Mutating an antibody against a Coccomyxa rhodanese domain

The binder, an antibody Fv, covers a mixed surface on a rhodanese domain-containing protein from Coccomyxa. Loops offer exposed aromatic, methionine and glutamine side chains, while neighbouring helices add an acidic patch and several arginines.

Target sequence: MPIGFIEGKELAALLRGPEKASTCVLDVRDADFAGGHIPGVLNIWSDEFAGDDSVDSIIKQHAFTQYKMIVVTCFMSQQRGPSCARRVDSRLEMLNDPGRPAVKVLYGGMRKFKQDYAGQPDLLEDC

Starting design: VH: EVQLVESGGGLVKPGGSLKLSCTASGFTFSKYDMSWVRQTPEKRLEWVAFISRPGKLKYYPDTVKGRFTISRDNAENTLYLQMSSLKSEDTAIYYCARVDDDGLAYWGLGTTLTVSS VL: DIQMTQSPSSLSASLGGRVTITCKASQDIYRQVAWYQHKPGKGPRLLIHYSDELQPGIPSRFSGSGSGRDYSFSISNLEPEDVATYYCLQALFGYSFGAGTKLELK

A model of the two together, with the target as the first chain:
């Protein structure tokens, strides 16, 4: 199944509205996490998603099933973000949970999000 | 200056194995994801492996999955491709490529693998 | 795997002219397309990434466009050094190259 994308402005609206608490932002960057991130983001390096057992542990440890949406990002949303999103989505499907979260990738990654929301500390911190 | 130098190519019989190496210099190797790409005799470019900079996350196309293993040694600035169960269609020039945010921006000159009876 | 269908396979054009090469992806790839120039004896050279963003040092006569599944690459004001094979690449999941377009001058 293809993983869907979410536009930065749609994510910004979720984070500024009533759906904030039901939206998980998963940033899979590693050393390139520096230079700005979404406040409250969950940063887990993409390498931690290499095995099914590791993905299952992450889902359980961070209670992914309690969210309506998991938004996965990396720098450009090439490779790391889409691959981690697909792995998370696949393991969530295996749990057979009818209320499971939607898994989306941030269109344009953190590169675009940082450009679009520079100077807005409710959406971008540690610049 | 970014340099990528592949080695280890040669002539192998079908069903055989071979390990390619790529030595990197001119940049901090451990800060970049890496890939192997091959050019077939028909001049097609085919991606064959990806490895994350820490080295745990690895991807392969279906054509080589289960036969090829990518790995890296960040202390030695070296990327590897272990190939097994080789087929004649694996005959190609194999390139080491650095993965930048802009794509596969830096490539080596390649090493040739020929799989022939 | 995501397939990239590139056309045409070869192209002949005059100096100073314009050519356009297309690639169609087997699914949406969200502008995760790059274009490469490949000349014998060298590794491929990255020209354009993210559908339409030129690499530093690449002349503006090279351009890209497209979204969804449909992407285009154009060269205007053709020069002799543009004789090469050109490839599209999807970079969303793994990498998939188009079959290539061999450009020749008349």
């Amino acid at each position: 199944m293809p993983i869907g994308f979410i536009e930065g402005k749609e994510l910004a609206a979720l984070l500024r509205g009533p759906e904030k608490a039901s939206t998980c932002v998963l940033d899979v960057r590693d050393a390139d996490f520096a230079g700005g991130h979404i406040p409250g983001v969950l940063n887990i390096w993409s390498d931690e998603f290499a095995g099914d057992d590791s993905v299952d542990s992450i889902i359980k440890q961070h209670a992914f099933t309690q969210y309506k949406m998991i938004v996965v990002t990396c720098f450009m949303s090439q490779q790391r973000g889409p691959s981690c999103a697909r792995r998370v989505d696949s393991r969530l499907e295996m749990l057979n949970d009818p209320g499971r979260p939607a898994v989306k990738v941030l269109y344009g990654g953190m590169r675009k999000f940082k450009q679009d929301y520079a100077g807005q500390p409710d959406l971008l911190e540690d610049c | 200056e970014v340099q990528l130098v592949e080695s280890g190519g040669g002539l192998v019989k079908p069903g055989g194995s071979l390990k390619l190496s790529c030595t990197a210099s001119g940049f901090t190797f451990s800060k970049y994801d890496m890939s192997w790409v091959r050019q077939t005799p028909e001049k097609r470019l085919e991606w064959v492996a990806f490895i994350s900079r820490p080295g745990k996350l690895k991807y392969y196309p279906d054509t080589v999955k289960g036969r090829f293993t990518i790995s890296r040694d960040n202390a030695e600035n070296t990327l590897y491709l272990q190939m097994s169960s080789l087929k004649s269609e694996d005959t190609a020039i194999y390139y080491c490529a650095r993965v930048d945010d802009d794509g596969l921006a830096y490539w080596g000159l390649g090493t040739t693998l020929t799989v022939s009876s | 795997d995501i397939q990239m269908t590139q056309s045409p396979s070869s192209l002949s054009a005059s100096l100073g002219g314009r050519v356009t090469i297309t690639c169609k992806a087997s699914q949406d790839i969200y502008r995760q397309v790059a274009w490469y120039q490949h000349k014998p004896g060298k590794g491929p050279r990255l020209l354009i990434h993210y559908s339409d963003e030129l690499q530093p040092g690449i002349p503006s006569r090279f351009s890209g466009s497209g979204s969804g599944r449909d992407y285009s690459f154009s060269i205007s004001n053709l020069e002799p050094e543009d004789v090469a094979t050109y490839y599209c690449l999807q970079a969303l999941f793994g990498y998939s190259f188009g079959a290539g377009t061999k450009l020749e001058l008349k």

Binder residues are marked HC (heavy chain) or LC (light chain), and unmarked residues belong to the target. Numbering runs sequentially along each chain. Nothing is measured in a lab: every structure and outcome is a computed prediction. Each step is compared with the reference, the best design so far, which at first is the starting design.

Q: In step 1, does binding get better or worse with asparagine in place of HC Pro54 and glutamine in place of LC Tyr95?

A: Much worse, most likely, so the reference stays. HC Pro54, in CDR-H2, rests against Trp45 and Asp47, and LC Tyr95, in CDR-L3, lies against Gln79. The variant cannot be placed reliably, so its contacts are unknown. Trading rings for flexible amides may cost both loop rigidity and contact surface, but neither mutation can be blamed separately.

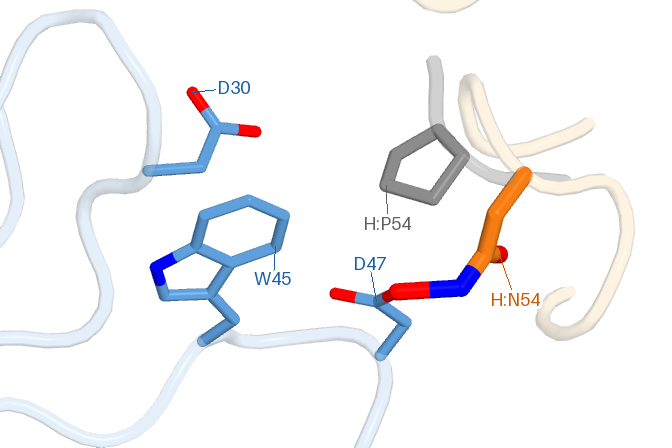
Asparagine in place of HC Pro54 near Asp30, Trp45 and Asp47, with the old side chain gray, the new one orange and target residues blue. These views use one predicted model apiece and draw its polar contacts as dashes; some don't hold up in repeat predictions, and the text doesn't count them.

Q: In step 2, would tyrosine in place of LC Leu92 and asparagine in place of LC Tyr95 be worth keeping?

A: No, predicted binding declines sharply. In the reference, LC Leu92 nestles against Phe5 and Pro82 while its backbone hydrogen-bonds to that of Gln79. No dependable pose emerges for the variant. A bulkier residue at LC 92 could crowd the target, and a smaller one at LC 95 could leave Gln79 uncovered.

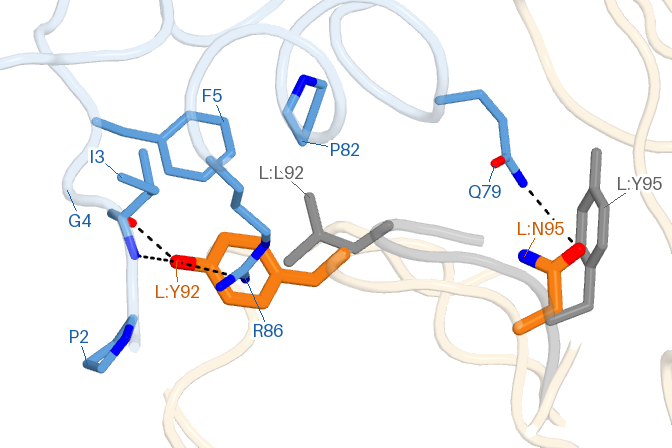
Tyrosine in place of LC Leu92 and asparagine in place of LC Tyr95, with Phe5, Gln79, Pro82 and Arg86 among the target residues shown.

Q: In step 3, is binding diminished by tyrosine in place of HC Arg53 and asparagine in place of HC Asp101?

A: Yes, greatly, according to the prediction, and both are dropped. HC Arg53 forms a salt bridge with Asp30, though it also sits near the like-charged Arg80. HC Asp101, in CDR-H3, touches Phe75 and Met76. Losing the salt bridge is a plausible cause, but two charges vanish together and the resulting pose is too uncertain to interpret.

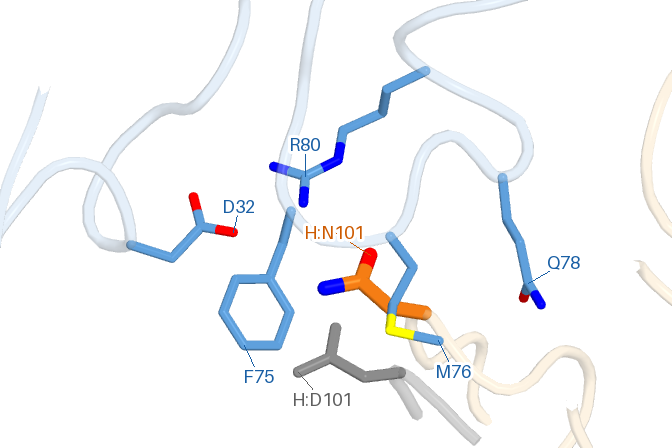
Asparagine in place of HC Asp101, laid onto the earlier design's pose, near Asp32, Phe75, Met76, Gln78 and Arg80.

Q: In step 4, does binding get better or worse with threonine in place of LC Ala91?

A: Better, most likely, and this variant becomes the reference. The alanine hydrogen-bonds to Gln79 through its backbone. Threonine keeps that bond and adds one to Gln78, which its small hydroxyl-bearing side chain is well suited to meet.

Elsewhere, HC Asp101 gains a backbone hydrogen bond with Gln78, LC Gln32 loses its bond to that residue, and HC Tyr59 loses contact with Ser83. The new pairing around Gln78 appears to outweigh the losses.

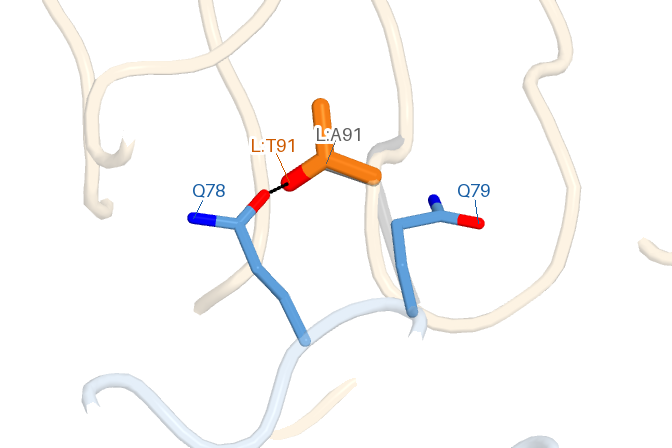
Threonine in place of LC Ala91, beside Gln78 and Gln79.

Q: In step 5, would alanine in place of LC Gln32 be worth keeping?

A: Yes, predicted binding improves, and the alanine joins the reference. The glutamine, in CDR-L1, hydrogen-bonds to the backbone of Met76 and Ser77. Alanine gives this up and simply sits against Gln78, while HC Asp101 loses its recent bond to Gln78.

The lost bonds do not explain an improvement. Perhaps a methyl group fits more easily beside Gln78 than a long polar side chain, which must shed water and hold still to bind.

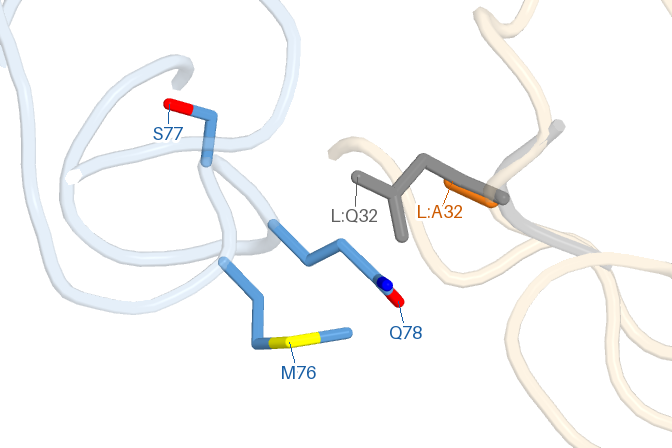
Alanine in place of LC Gln32, beside Met76, Ser77 and Gln78.

Q: In step 6, is binding diminished by tyrosine in place of LC Leu92 on its own?

A: Yes, it is predicted to fall steeply, so the leucine stays. Its fit against Phe5 and Pro82 gives way to a complex that cannot be modelled with confidence. Unlike step 2, this isolates the mutation. A long, flat ring may not fit there without disturbing the backbone bond to Gln79.

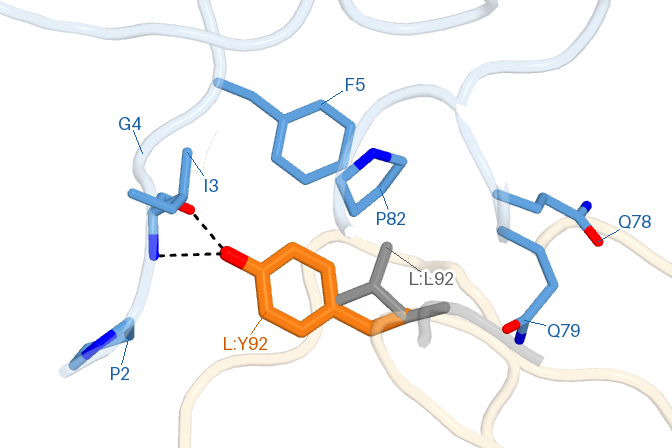
Tyrosine in place of LC Leu92, with Phe5, Gln78, Gln79 and Pro82 among the target residues shown.

Q: In step 7, does binding get better or worse with phenylalanine in place of LC Tyr50 and isoleucine in place of LC Phe93?

A: Better, most likely, and both enter the reference. At LC 50, in CDR-L2, the ring stays against Met76 without its hydroxyl, as suits a nonpolar partner. At LC 93, phenylalanine touches Pro82 and Arg86 in the outgoing reference, and isoleucine reaches Ser83 as well.

HC Tyr59 also settles back against Ser83, and LC Arg31 gains a hydrogen bond to Tyr107. The branched isoleucine may follow the helix surface more closely, but the credit belongs to the pair.

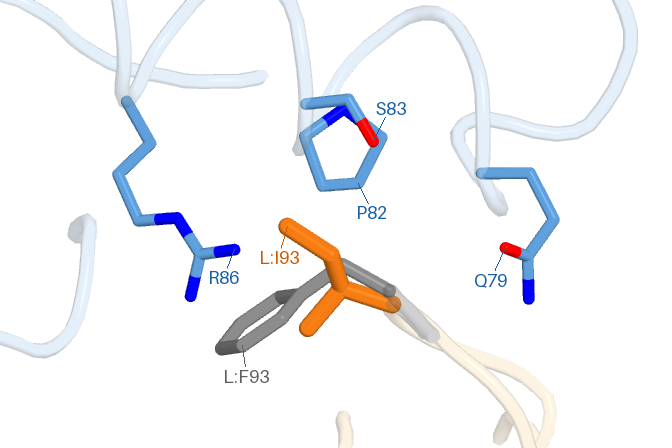
Isoleucine in place of LC Phe93, near Gln79, Pro82, Ser83 and Arg86.

Q: In step 8, would isoleucine in place of LC Tyr30 and lysine in place of LC Gly94 be worth keeping?

A: No, expected binding drops severely. LC Tyr30 lies against the aromatic Phe5 and Tyr107, and the backbone of LC Gly94 hydrogen-bonds to Gln79. The variant finds no trustworthy placement. Isoleucine may cover the rings poorly, or lysine may crowd a loop that relies on glycine's small size and flexibility.

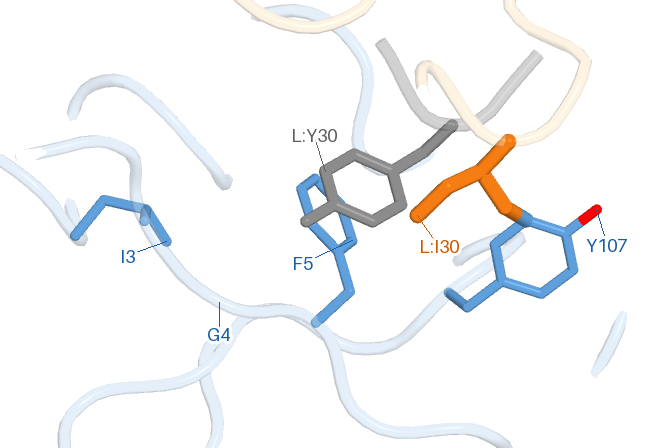
Isoleucine in place of LC Tyr30, near Ile3, Gly4, Phe5 and Tyr107.

Q: In step 9, is binding diminished by histidine in place of HC Tyr59 and tryptophan in place of LC Phe50?

A: No, it is predicted to be about the same, and the reference stands. Histidine keeps the hydrogen bond that HC Tyr59 now makes to Ser83 but fits against it less closely. Tryptophan retains Met76 and extends to Tyr107 and Gly108. LC Gln27 picks up Pro2, while LC Arg31 loses its bond to Tyr107. There seems to be room for a larger ring at LC 50, though gains and losses may cancel.

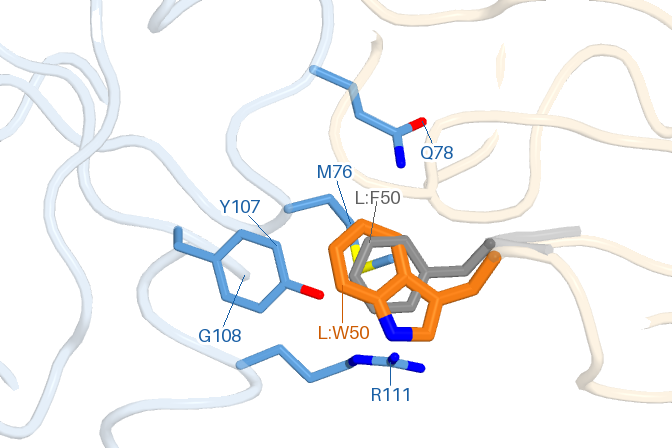
Tryptophan in place of LC Phe50, near Met76, Gln78, Tyr107, Gly108 and Arg111.

Q: In step 10, does binding get better or worse with glutamate in place of LC Phe50 and asparagine in place of LC Tyr95?

A: Much worse, most likely, and neither is kept. Glutamate gives up Met76 and forms a salt bridge with Arg111, but LC Glu53 loses its own, so the bridge merely changes hands. Asparagine only grazes Gln79, and LC Ile93 slips off Ser83.

HC Asp101 gains contact with Met76 and is no longer near the like-charged Asp32, without rescuing the design. Removing two aromatic surfaces probably costs more than these adjustments return.

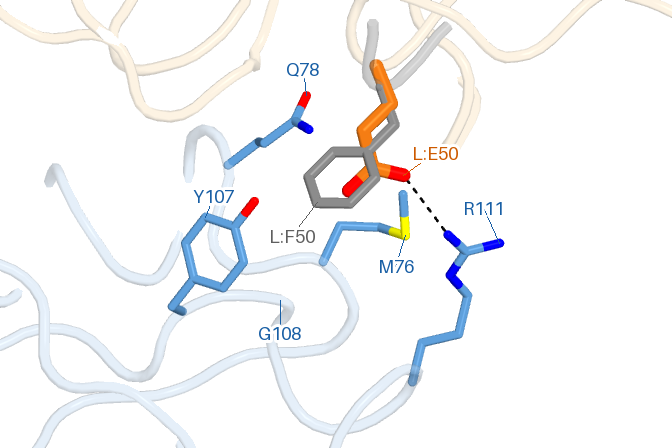
Glutamate in place of LC Phe50, near Met76, Gln78, Tyr107, Gly108 and Arg111.

Q: In step 11, would tryptophan in place of HC Tyr59 and tyrosine in place of LC Thr91 be worth keeping?

A: No, modelled binding declines heavily. Tryptophan touches Ser83 and Arg86 but lacks the hydrogen bond to Ser83. Tyrosine leans on Met76 and Gln78, forfeiting the threonine's bonds to Gln78 and Gln79.

The whole pose shifts. HC Trp47 and HC Phe50 meet Gln79, HC Leu57 trades Ala50 for Arg87, and HC Lys56 loses its salt bridge with Glu48. The added bulk seems to push the binder out of register, for which the new contacts do not compensate.

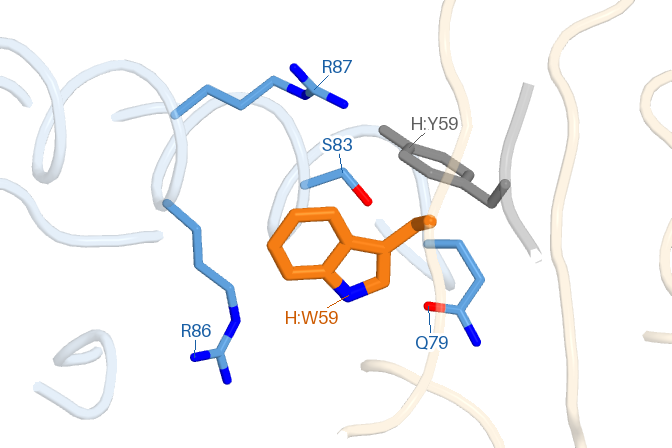
Tryptophan in place of HC Tyr59, near Gln79, Ser83, Arg86 and Arg87.

Q: In step 12, is binding diminished by glutamate in place of LC Tyr95?

A: Yes, the prediction is weaker, so the tyrosine remains. Its ring gives Gln79 a broad face to rest on, whereas glutamate hardly reaches it, and LC Ile93 again loses Ser83. Asparagine shows the same pattern in step 10, suggesting that this position needs the ring's surface more than a polar group.

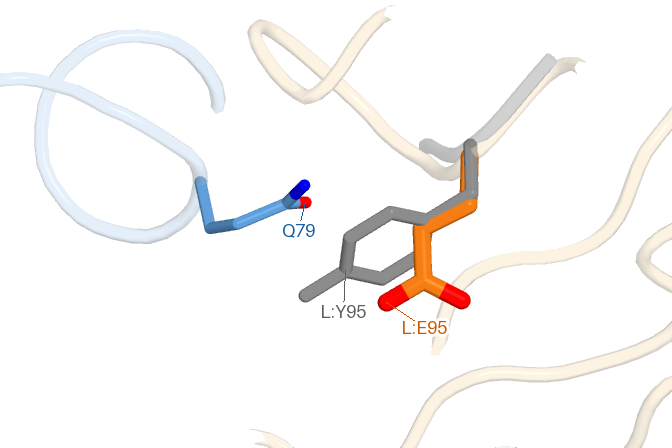
Glutamate in place of LC Tyr95, beside Gln79.

Q: In step 13, does binding get better or worse with serine in place of LC Leu92?

A: Far worse, most likely, and the reference is unchanged. No reliable pose remains. Serine could in principle keep the backbone bond to Gln79, but it is probably too small and polar to fill the space by Phe5 and Pro82. Taken with step 6, this points to a need for a mid-sized nonpolar side chain.

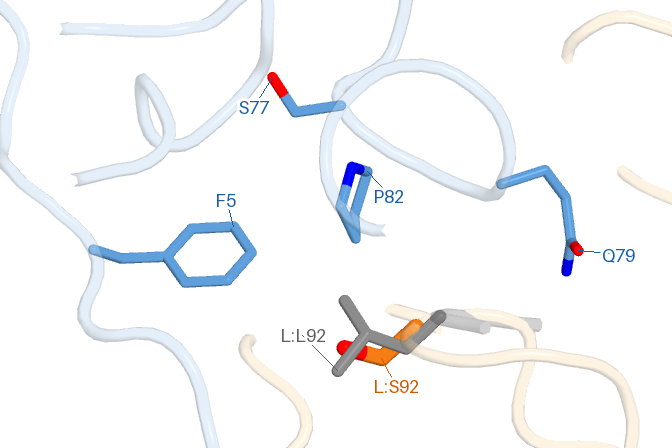
Serine in place of LC Leu92, laid onto the earlier design's pose, near Phe5, Ser77, Gln79 and Pro82.

Q: In step 14, would glycine in place of HC Pro54 and lysine in place of LC Arg31 be worth keeping?

A: Not especially; predicted binding barely changes, and the reference is retained. Glycine only brushes Asp47, where proline sits snugly, and HC Lys56 loses its backbone bond to Asp47. Lysine lacks the arginine's hydrogen bond to Tyr107 and scarcely meets the ring. These contacts appear dispensable, a reminder that not every modelled bond carries much weight.

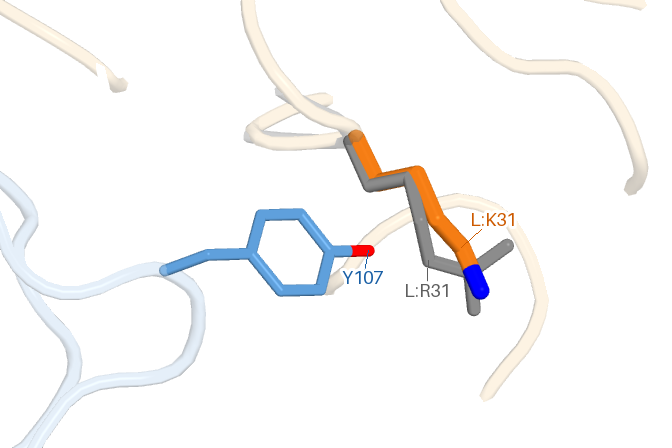
Lysine in place of LC Arg31, beside Tyr107.

The best design overall is the reference from step 7, carrying LC Ala32, LC Phe50, LC Thr91 and LC Ile93 with an unchanged heavy chain. Its interface is modelled with confidence, and it is predicted to bind far better than the start.

Final design: VH: EVQLVESGGGLVKPGGSLKLSCTASGFTFSKYDMSWVRQTPEKRLEWVAFISRPGKLKYYPDTVKGRFTISRDNAENTLYLQMSSLKSEDTAIYYCARVDDDGLAYWGLGTTLTVSS VL: DIQMTQSPSSLSASLGGRVTITCKASQDIYRAVAWYQHKPGKGPRLLIHFSDELQPGIPSRFSGSGSGRDYSFSISNLEPEDVATYYCLQTLIGYSFGAGTKLELK

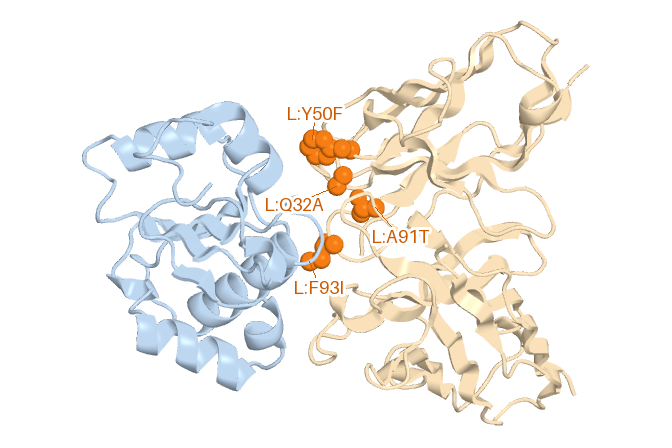
The whole final complex, with the target pale blue, the binder pale orange and side chains that differ from the start as orange spheres.

The predictions favor a close fit of CDR-L3 around Gln78, Gln79 and Pro82. The clearest preferences, each tested alone, are threonine at LC 91 to hydrogen-bond with Gln78, leucine at LC 92 against Phe5 and Pro82, tyrosine at LC 95 against Gln79, and a small alanine at nearby LC 32.

Paired mutations give softer support for an aromatic ring at LC 50 on Met76, isoleucine at LC 93 along the helix, tyrosine at LC 30, glycine at LC 94 and a hydrogen-bonding ring at HC 59 for Ser83. The best design also keeps salt bridges from HC Arg53 to Asp30, HC Lys56 to Glu48 and LC Glu53 to Arg111, though none is tested in isolation.

The predictions argue against making LC 92 much larger or smaller, replacing the rings at LC 50 and LC 95 with short polar or acidic side chains, and adding bulk at LC 91 and HC 59 together.